# Antibody Fv design against acylphosphatase

Target, acylphosphatase: MKRLSALVYGKVQGVFFRRNTELIALKLGLTGYVENLKDGSVKVVAEGEEDKLKDLLVWLHKGPENAIVERVSYDFLQATGEFKTFTKVWSKDAFWL

Starting Fv, with the heavy chain (HC) and light chain (LC) each numbered sequentially: VH: QVQLVQSGAEVKKPGSSVKVSCKASGGTYKSGLMSWVRQAPGQGLEWMGWIGLRRTVANYAQKFQGRVIITADESSNTAYMELNSLKSEDTAVYYCAKDVFSKPRVLDPLEGKMDQIWGQGTMVTVSS VL: DIVLTQTPLSLPVSLGDQASISCRSSQSEENEFGGTNLHWYLQKPGQSPKLLIYKVSNLASGVPDRFSGSGSGTDFTLKISRVEAEDLGVYFCSQELSGPIYTFGAGTKLELK

Folding the sequences together gives this model.
Amino acid sequence: MKRLSALVYGKVQGVFFRRNTELIALKLGLTGYVENLKDGSVKVVAEGEEDKLKDLLVWLHKGPENAIVERVSYDFLQATGEFKTFTKVWSKDAFWL
Amino acid sequence: QVQLVQSGAEVKKPGSSVKVSCKASGGTYKSGLMSWVRQAPGQGLEWMGWIGLRRTVANYAQKFQGRVIITADESSNTAYMELNSLKSEDTAVYYCAKDVFSKPRVLDPLEGKMDQIWGQGTMVTVSS
Amino acid sequence: DIVLTQTPLSLPVSLGDQASISCRSSQSEENEFGGTNLHWYLQKPGQSPKLLIYKVSNLASGVPDRFSGSGSGTDFTLKISRVEAEDLGVYFCSQELSGPIYTFGAGTKLELK
């Protein structure tokens, strides 16, 4: 079990990026979260099988229909096992409601 | 025991294109990433780009953006790299490599697997 | 653009010697996730490259413990405690700071005196 940590840059907030990430992560059996950050990026932390994490990473480079993904910064790390499911995290600093 | 088997050597004229294939043998690679790397004679390694094998999203090194097209055919377990507008400087061995994002479980001898799998290389010679 | 500078370019040895190869990056290799994706490859004559060490110091599967990696920031070192004939070839460092973009050093040829 591994962890994928990613930051997605571009036109990625207000385009259902978090909702679609959640749906795909759940379908892949991944745990973790997705969060809008105040700089306009989307943060993704996912844990699970390495091949499933790679599938999520590839999707993050495209995003949902209305997104324009300009860059994905990411790394694979050791999993902590701390997550029970995959959730959208409420963001205190996000521009979108 | 997955092996990557590449297409054979090619001799090309400047201005033409080349398409190198990379087929998985002895297993599947329906998930993960396939990178393309080249090595000019007597020189080091140069990364060209990668493609996601399941979702087929490609990313290219800036140097090759606009000249390289990386594709994959899931049904045949084959990835392709096409390089257009060839120049003599493109003479190189071209490798495909499957990235394995393994955790640091380096002391598990029962798995005995490589973290990455490399093809045998394809020599492309560009000359007039 | 990140440049990796390897020294020496050629390292003549006798079998049983210690060997040390340096890789210096033009900028810090520590990414925003707290990781350092500096790797080492060996390419034996007539063969494709093979991963030896990933994330600075972790041995790849099947790599003997006479190999070690160290370093941080911009400076990284691969060491071989006792060189064996199977260790001869060209060593490359590589980096992928935060993503799929890879940069390679020019290589260090480990060869017999």
């Amino acid at each position: 079990m591994k962890r994928l940590s990613a930051l997605v840059y571009g036109k990625v907030q207000g385009v259902f990026f978090r909702r679609n990430t959640e749906l795909i992560a759940l379908k892949l059996g991944l745990t973790g979260y997705v969060e809008n950050l105040k700089d306009g990026s989307v943060k993704v932390v996912a844990e699970g099988e390495e091949d499933k994490l790679k599938d999520l990473l590839v999707w993050l480079h495209k995003g949902p229909e209305n997104a324009i993904v300009e860059r994905v910064s990411y790394d694979f790390l050791q999993a902590t096992g701390e997550f029970k499911t995959f959730t959208k995290v409420w963001s205190k600093d996000a521009f979108w409601l | 025991q997955v092996q990557l088997v590449q297409s054979g050597a090619e001799v090309k004229k400047p201005g033409s294109s080349v398409k190198v294939s990379c087929k998985a043998s002895g297993g599947t690679y329906k998930s993960g990433l396939m990178s393309w790397v080249r090595q000019a004679p007597g020189q080091g390694l140069e990364w060209m780009g990668w493609i996601g094998l399941r979702r087929t999203v490609a990313n290219y090194a800036q140097k090759f953006q606009g000249r390289v097209i990386i594709t994959a055919d899931e049904s045949s377990n084959t990835a392709y790299m096409e390089l257009n507008s060839l120049k003599s400087e493109d003479t190189a061995v071209y490798y495909c490599a499957k990235d394995v994002f393994s955790k640091p479980r380096v002391l598990d001898p029962l798995e005995g697997k490589m973290d990455q799998i490399w093809g045998q290389g394809t020599m492309v010679t560009v000359s007039s | 653009d990140i440049v990796l500078t390897q020294t020496p370019l050629s390292l003549p040895v006798s079998l049983g010697d210690q060997a040390s190869i340096s890789c210096r990056s033009s900028q810090s290799e520590e990414n925003e996730f707290g990781g350092t994706n500096l790797h080492w490859y060996l390419q034996k004559p007539g063969q494709s490259p093979k991963l030896l060490i990933y994330k600075v110091s972790n041995l790849a599967s099947g790599v003997p413990d006479r190999f070690s990696g160290s370093g941080s920031g911009t400076d990284f070192t691969l060491k071989i405690s006792r060189v064996e004939a199977e260790d001869l070839g060209v060593y490359f460092c590589s980096q992928e700071l935060s993503g799929p973009i890879y940069t390679f050093g020019a290589g260090t040829k480990l060869e017999l005196k």

All structures and outcomes here were computed rather than measured, with each effect taken from a comparison of predicted interfaces.

## The helical face and the strand beside it

The first step combined HC Ser31 to Asn, HC Asn59 to His and HC Val100 to Leu, and the variant ranked lower than the starting design. In CDR-H1, Ser31 had rested against target Asp51. Asn59 in CDR-H2 and Val100 in CDR-H3 had only grazed target His61 and Lys54, respectively. The variant could not be placed reliably on the target, and no single mutation could be blamed.

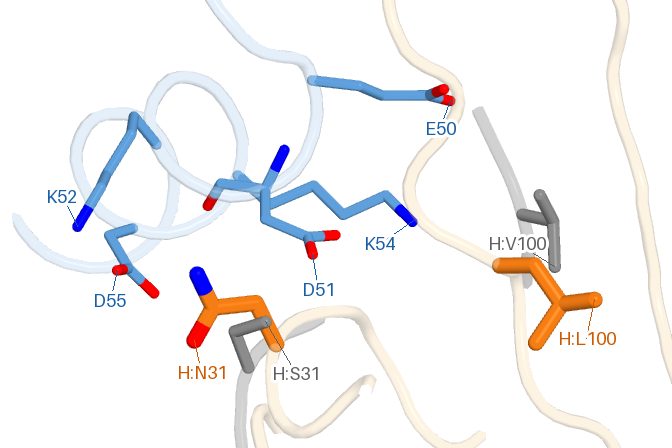
HC Ser31 to Asn and HC Val100 to Leu are laid onto the earlier pose near target Asp51 and Lys54, with old side chains in gray, new ones in orange and target residues in blue. Here and below, any dashes link polar atoms that lie close in one sampled model; the discussion ignores those that don't recur across predictions.

LC Ser98 to Arg, in CDR-L3, was predicted to weaken binding. The serine had sat against Ser73 on a target strand, and with arginine the docking became uncertain. A large, branched guanidinium tip may have been hard to accommodate in this pose, though there were no dependable new contacts to confirm that.

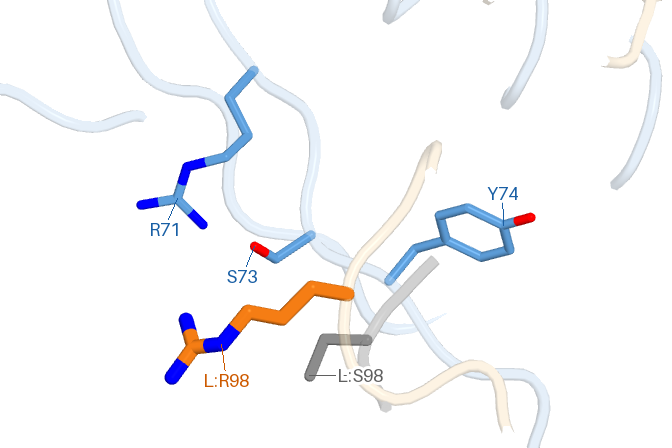
LC Ser98 to Arg is laid onto the earlier pose beside target Arg71, Ser73 and Tyr74.

With HC Leu33 to Gly, the modelled interaction got weaker. This CDR-H1 leucine had made only light contact with target Leu57, Val58 and Tyr74, yet removing its side chain left no well-defined complex. It may have helped cover that hydrophobic patch or support the neighboring loops, and glycine would also have made the backbone more flexible.

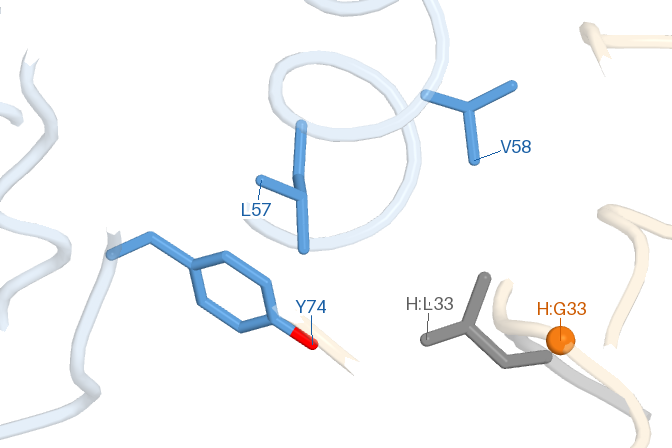
HC Leu33 to Gly is overlaid on the earlier pose with target Leu57, Val58 and Tyr74.

HC Ser31 to Leu ranked lower than the starting design. The serine's contact with target Asp51 gave way to an unreliable pose. This stretch of target helix is rich in charged residues, so a bulky hydrophobic side chain was probably a poor partner for it.

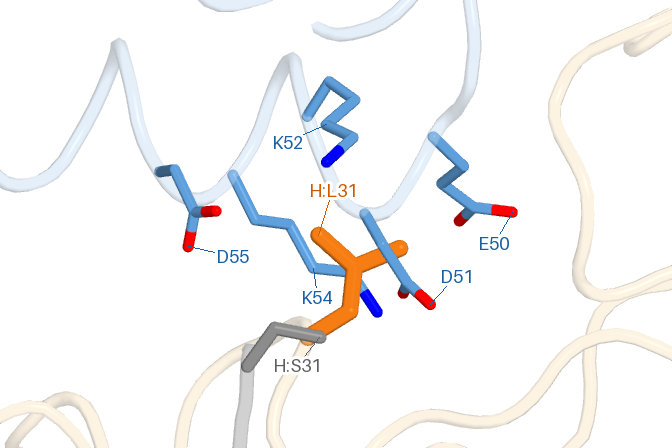
HC Ser31 to Leu is overlaid on the earlier pose near target Glu50, Asp51, Lys54 and Asp55.

## CDR-L1 on the target sheet

LC Phe33 to Leu was expected to reduce affinity. The phenylalanine had spanned two target strands, touching Ser5, Ala6 and Leu7 on one and Ser73, Tyr74 and Asp75 on the other. The leucine variant had no clear binding position. Hydrophobicity alone was apparently not enough, and the breadth of a flat ring probably suited the sheet surface.

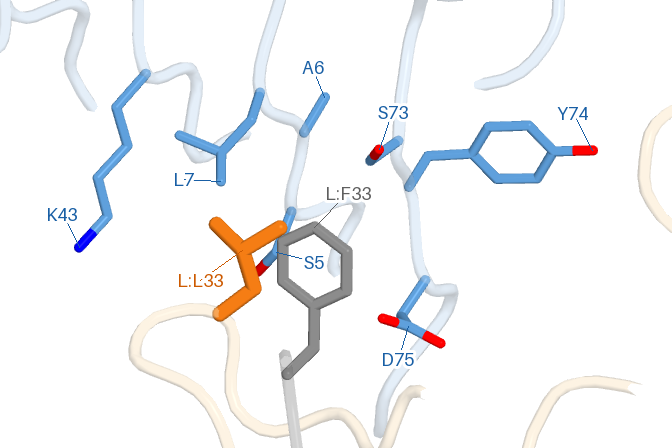
LC Phe33 to Leu is shown with target Ser5, Ala6, Leu7, Ser73, Tyr74 and Asp75.

LC Asn37 to His was predicted to strengthen binding, and it became the best design so far. The asparagine had hydrogen-bonded to target Asp75. Histidine kept that bond, added one to the backbone of target Tyr74 and lay against both residues, suggesting the value of a ring that can also form hydrogen bonds.

The pose shifted as well, so the gain may not have been purely local. LC Asn31 gained a hydrogen bond to the target Tyr74 backbone, LC Glu32 gained one to target Tyr9, and HC Leu33 settled against target Val58. HC Lys98 moved away from the like charge of target Lys54, while HC Arg55 lost touch with target Val58 and HC Phe101 with target Phe76.

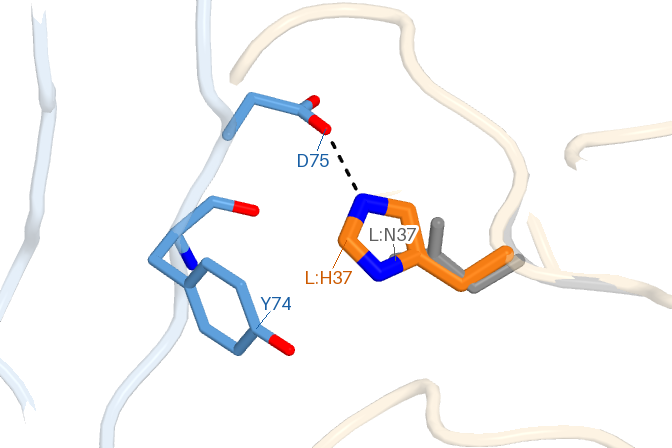
LC Asn37 to His is shown at target Tyr74 and Asp75, with the old binder laid onto the new pose.

## CDR-H2 and CDR-H1 along the helix

HC Arg55 to Gln ranked higher and was carried forward alongside LC His37. In the shifted pose, this CDR-H2 arginine had had no lasting contact with the target. Glutamine hydrogen-bonded to the backbone of target Asp55 and leaned on Val58, so the shorter, neutral side chain seemed to fit the helix surface better. The gain came even though LC Asn31 lost its hydrogen bond to target Asp75 and LC His37 no longer lay against that residue.

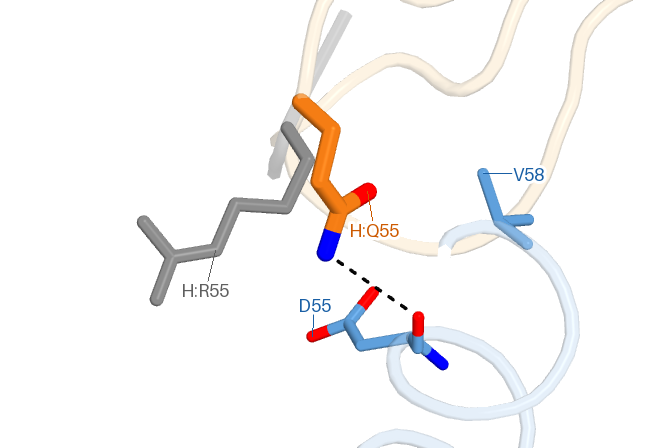
HC Arg55 to Gln is shown with target Asp55 and Val58.

HC Ser31 to Asp left predicted binding about the same and was not kept. The serine had by then only brushed target Asp51 and Asp55. Aspartate touched target Asp51 and formed a salt bridge with Lys54. Elsewhere, LC Asn31 regained its bond to target Asp75, and HC Arg54 moved away from the like charge of target Lys52. The cost of placing a carboxylate beside acidic target residues may have offset these gains.

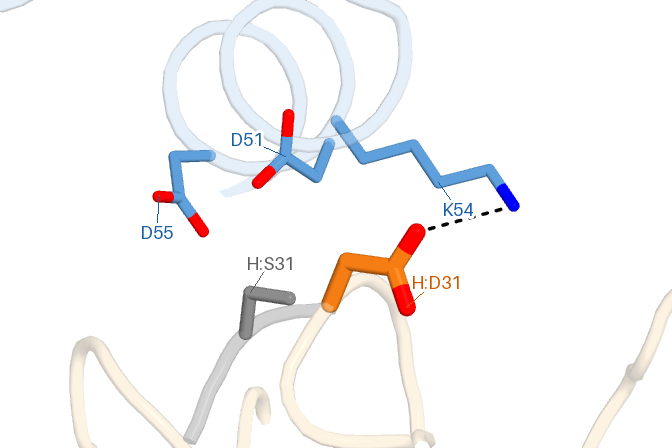
HC Ser31 to Asp is shown with target Asp51, Lys54 and Asp55.

## The strand edge at target Tyr74

Predicted binding was weaker with LC His37 to Phe than in the best design so far. Phenylalanine lay against target Tyr74 and Asp75, but it could not reproduce histidine's hydrogen bonds to the Tyr74 backbone and to Asp75. Since a ring was still present, the polar nitrogens were the likely source of histidine's advantage.

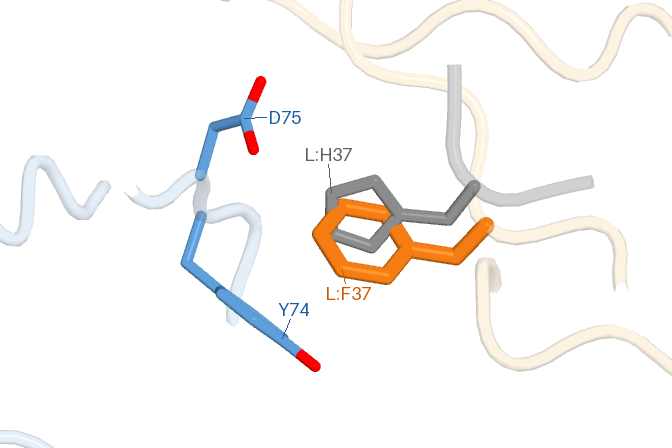
LC His37 to Phe is shown with target Tyr74 and Asp75.

LC Asn31 to Val ranked far lower. The asparagine had hydrogen-bonded to the target Tyr74 backbone, and the valine variant could not be docked with any certainty. Backbone groups at a strand edge need polar partners when they are covered. Valine offered none, and its branching may also have disturbed CDR-L1.

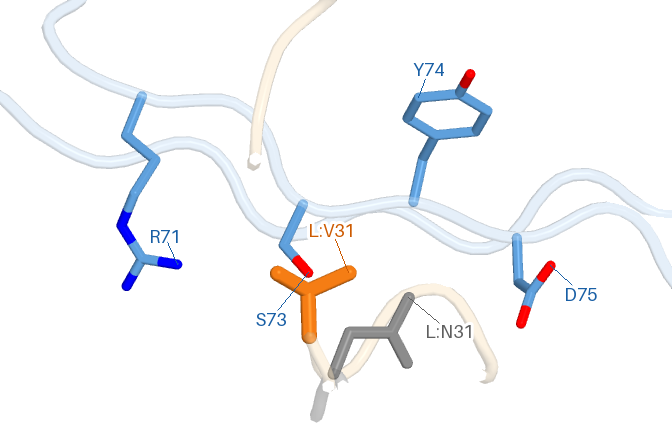
LC Asn31 to Val is laid onto the earlier pose near target Arg71, Ser73, Tyr74 and Asp75.

## Aromatic contacts on helix and sheet

HC Phe101 to Tyr made no clear difference to the ranking, and phenylalanine stayed. Both rings lay against target Lys54 at this CDR-H3 position. The added hydroxyl found no hydrogen-bond partner on the target and seemed simply to be tolerated.

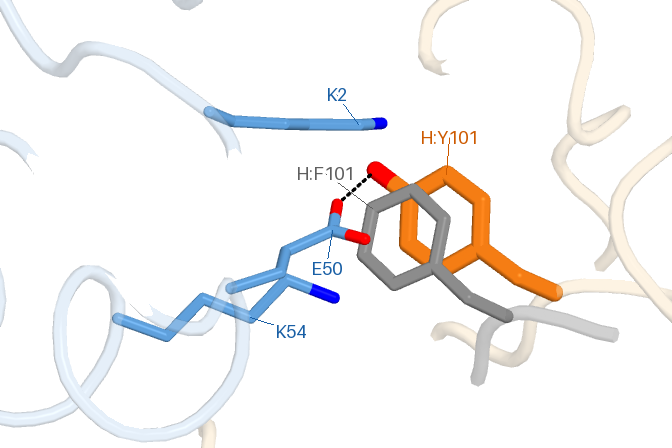
HC Phe101 to Tyr is shown with target Lys2, Glu50 and Lys54.

LC Phe33 to Tyr was predicted to weaken binding greatly. The phenylalanine had covered target Ser5, Ala6, Leu7, Ser73 and Tyr74, whereas tyrosine gave no trustworthy pose. The hydroxyl may have been crowded or buried without a partner. Together with the leucine result, this suggested a site closely matched to the shape and nonpolar character of phenylalanine.

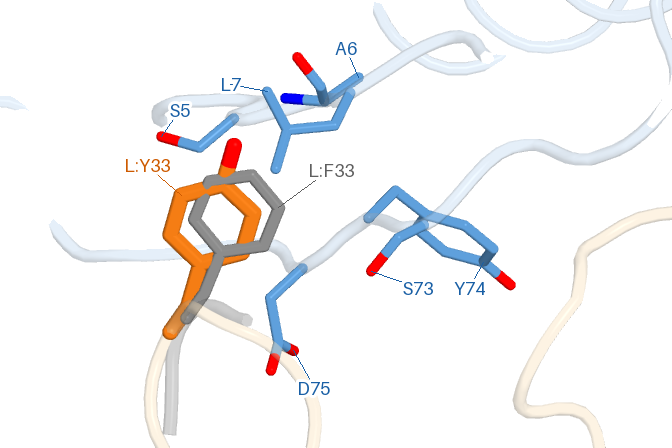
LC Phe33 to Tyr is shown with target Ser5, Ala6, Leu7, Ser73, Tyr74 and Asp75.

## CDR-H3, CDR-H2 and CDR-L3 around the helix and strand

The next step combined HC Val100 to Pro, HC Lys103 to Ile and HC Glu111 to Ser, which together were expected to enhance affinity. All three were carried forward. None of the original CDR-H3 residues had held a stable target contact, and neither did Pro100 or Ser111. Ile103, however, nestled against target Lys54, Leu57 and Phe76. HC Asp99 gained a salt bridge to target Lys54 as HC Phe101 left that residue.

Isoleucine plausibly suited this largely hydrophobic patch better than a lysine facing another lysine. Proline could also have stiffened the loop, and the step did not separate the contributions of the three mutations.

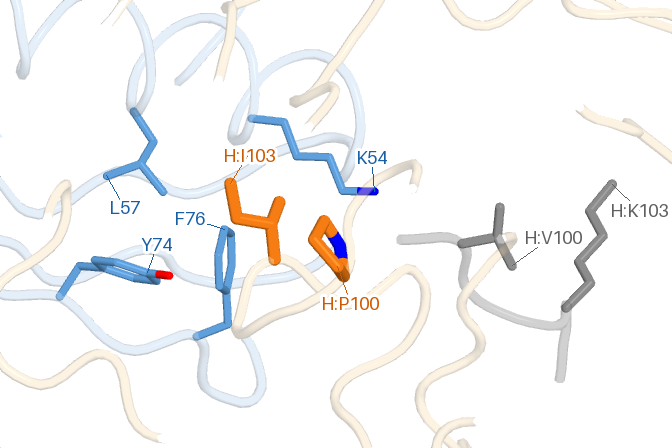
HC Lys103 to Ile and HC Val100 to Pro are shown near target Lys54, Leu57, Tyr74 and Phe76, with the old binder laid onto the new pose.

With HC Gly52 to Leu, the modelled interaction got much weaker. The glycine had only skimmed target Val58, while leucine pressed against it, and HC Phe101 also came into contact with it. However, HC Arg54 lost its salt bridge to target Asp55, and HC Gln55 lost its contact with Val58. The added bulk probably displaced CDR-H2 from the helix, costing more than the new hydrophobic contacts returned.

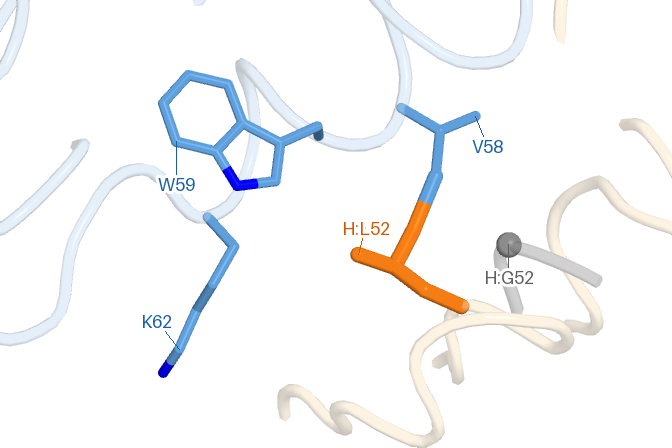
HC Gly52 to Leu is shown with target Val58, Trp59 and Lys62.

LC Ser98 to Lys ranked higher than the best design so far and was kept. Serine and lysine both touched target Arg71, so the contacts did not explain the gain. Arginine had ranked lower here, but it was tried before the pose shifted and the other mutations accumulated. The two results therefore gave no simple rule about charge or length.

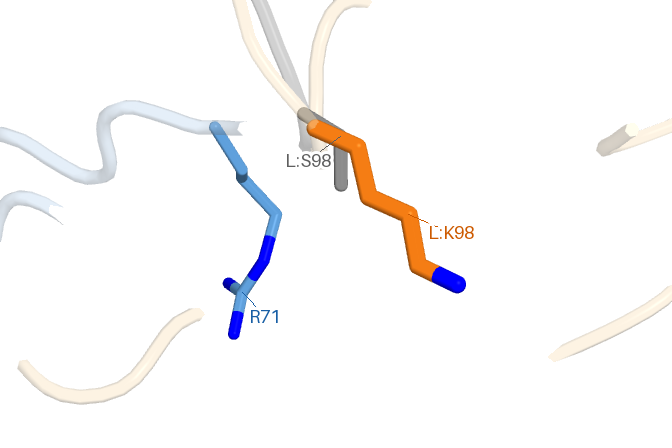
LC Ser98 to Lys is shown with target Arg71.

## What the target favors

The best design overall ranked far higher than the starting one and had a confidently predicted interface. It carried HC Arg55 to Gln, HC Val100 to Pro, HC Lys103 to Ile, HC Glu111 to Ser, LC Asn37 to His and LC Ser98 to Lys.

Final sequence: VH: QVQLVQSGAEVKKPGSSVKVSCKASGGTYKSGLMSWVRQAPGQGLEWMGWIGLRQTVANYAQKFQGRVIITADESSNTAYMELNSLKSEDTAVYYCAKDPFSIPRVLDPLSGKMDQIWGQGTMVTVSS VL: DIVLTQTPLSLPVSLGDQASISCRSSQSEENEFGGTHLHWYLQKPGQSPKLLIYKVSNLASGVPDRFSGSGSGTDFTLKISRVEAEDLGVYFCSQELKGPIYTFGAGTKLELK

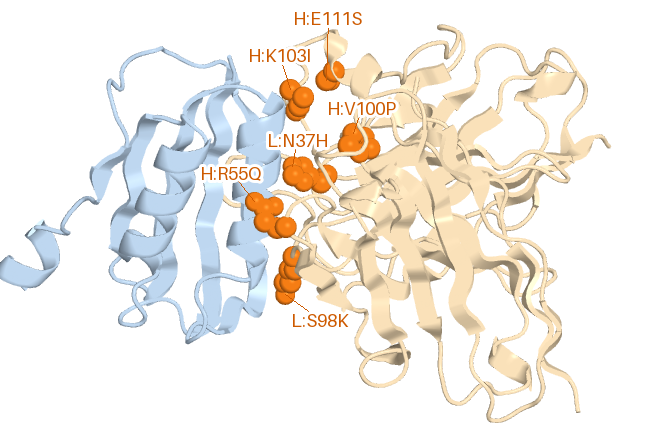
The final complex is shown with the target in pale blue, the binder in pale orange and the side chains that differ from the start as orange spheres.

On the target sheet, the predictions favored phenylalanine at LC position 33, lying across two strands, with hydrogen-bonding side chains at LC Asn31 and LC His37 to meet the target Tyr74 backbone. Untested supporting contacts included salt bridges from LC Glu32 to target Arg71, LC Lys55 to target Asp75 and HC Asp108 to target Lys2. Lysine was favored at LC position 98 for unclear reasons.

On the helix, the predictions favored a close-fitting CDR-H2, with Gly52 leaving room, Arg54 pairing with target Asp55 and neutral Gln55 reaching the target backbone. Between helix and strand, the favored design placed hydrophobic HC Phe101 against target Leu57 and Tyr74, and HC Ile103 against target Phe76, although that isoleucine was never tested alone.

The predictions argued against leucine or tyrosine at LC position 33, nonpolar replacements for LC Asn31 or His37, leucine at HC positions 31 or 52, and removing the side chain of HC Leu33. Extra hydrophobic contact was disfavored where it cost an established hydrogen bond or salt bridge.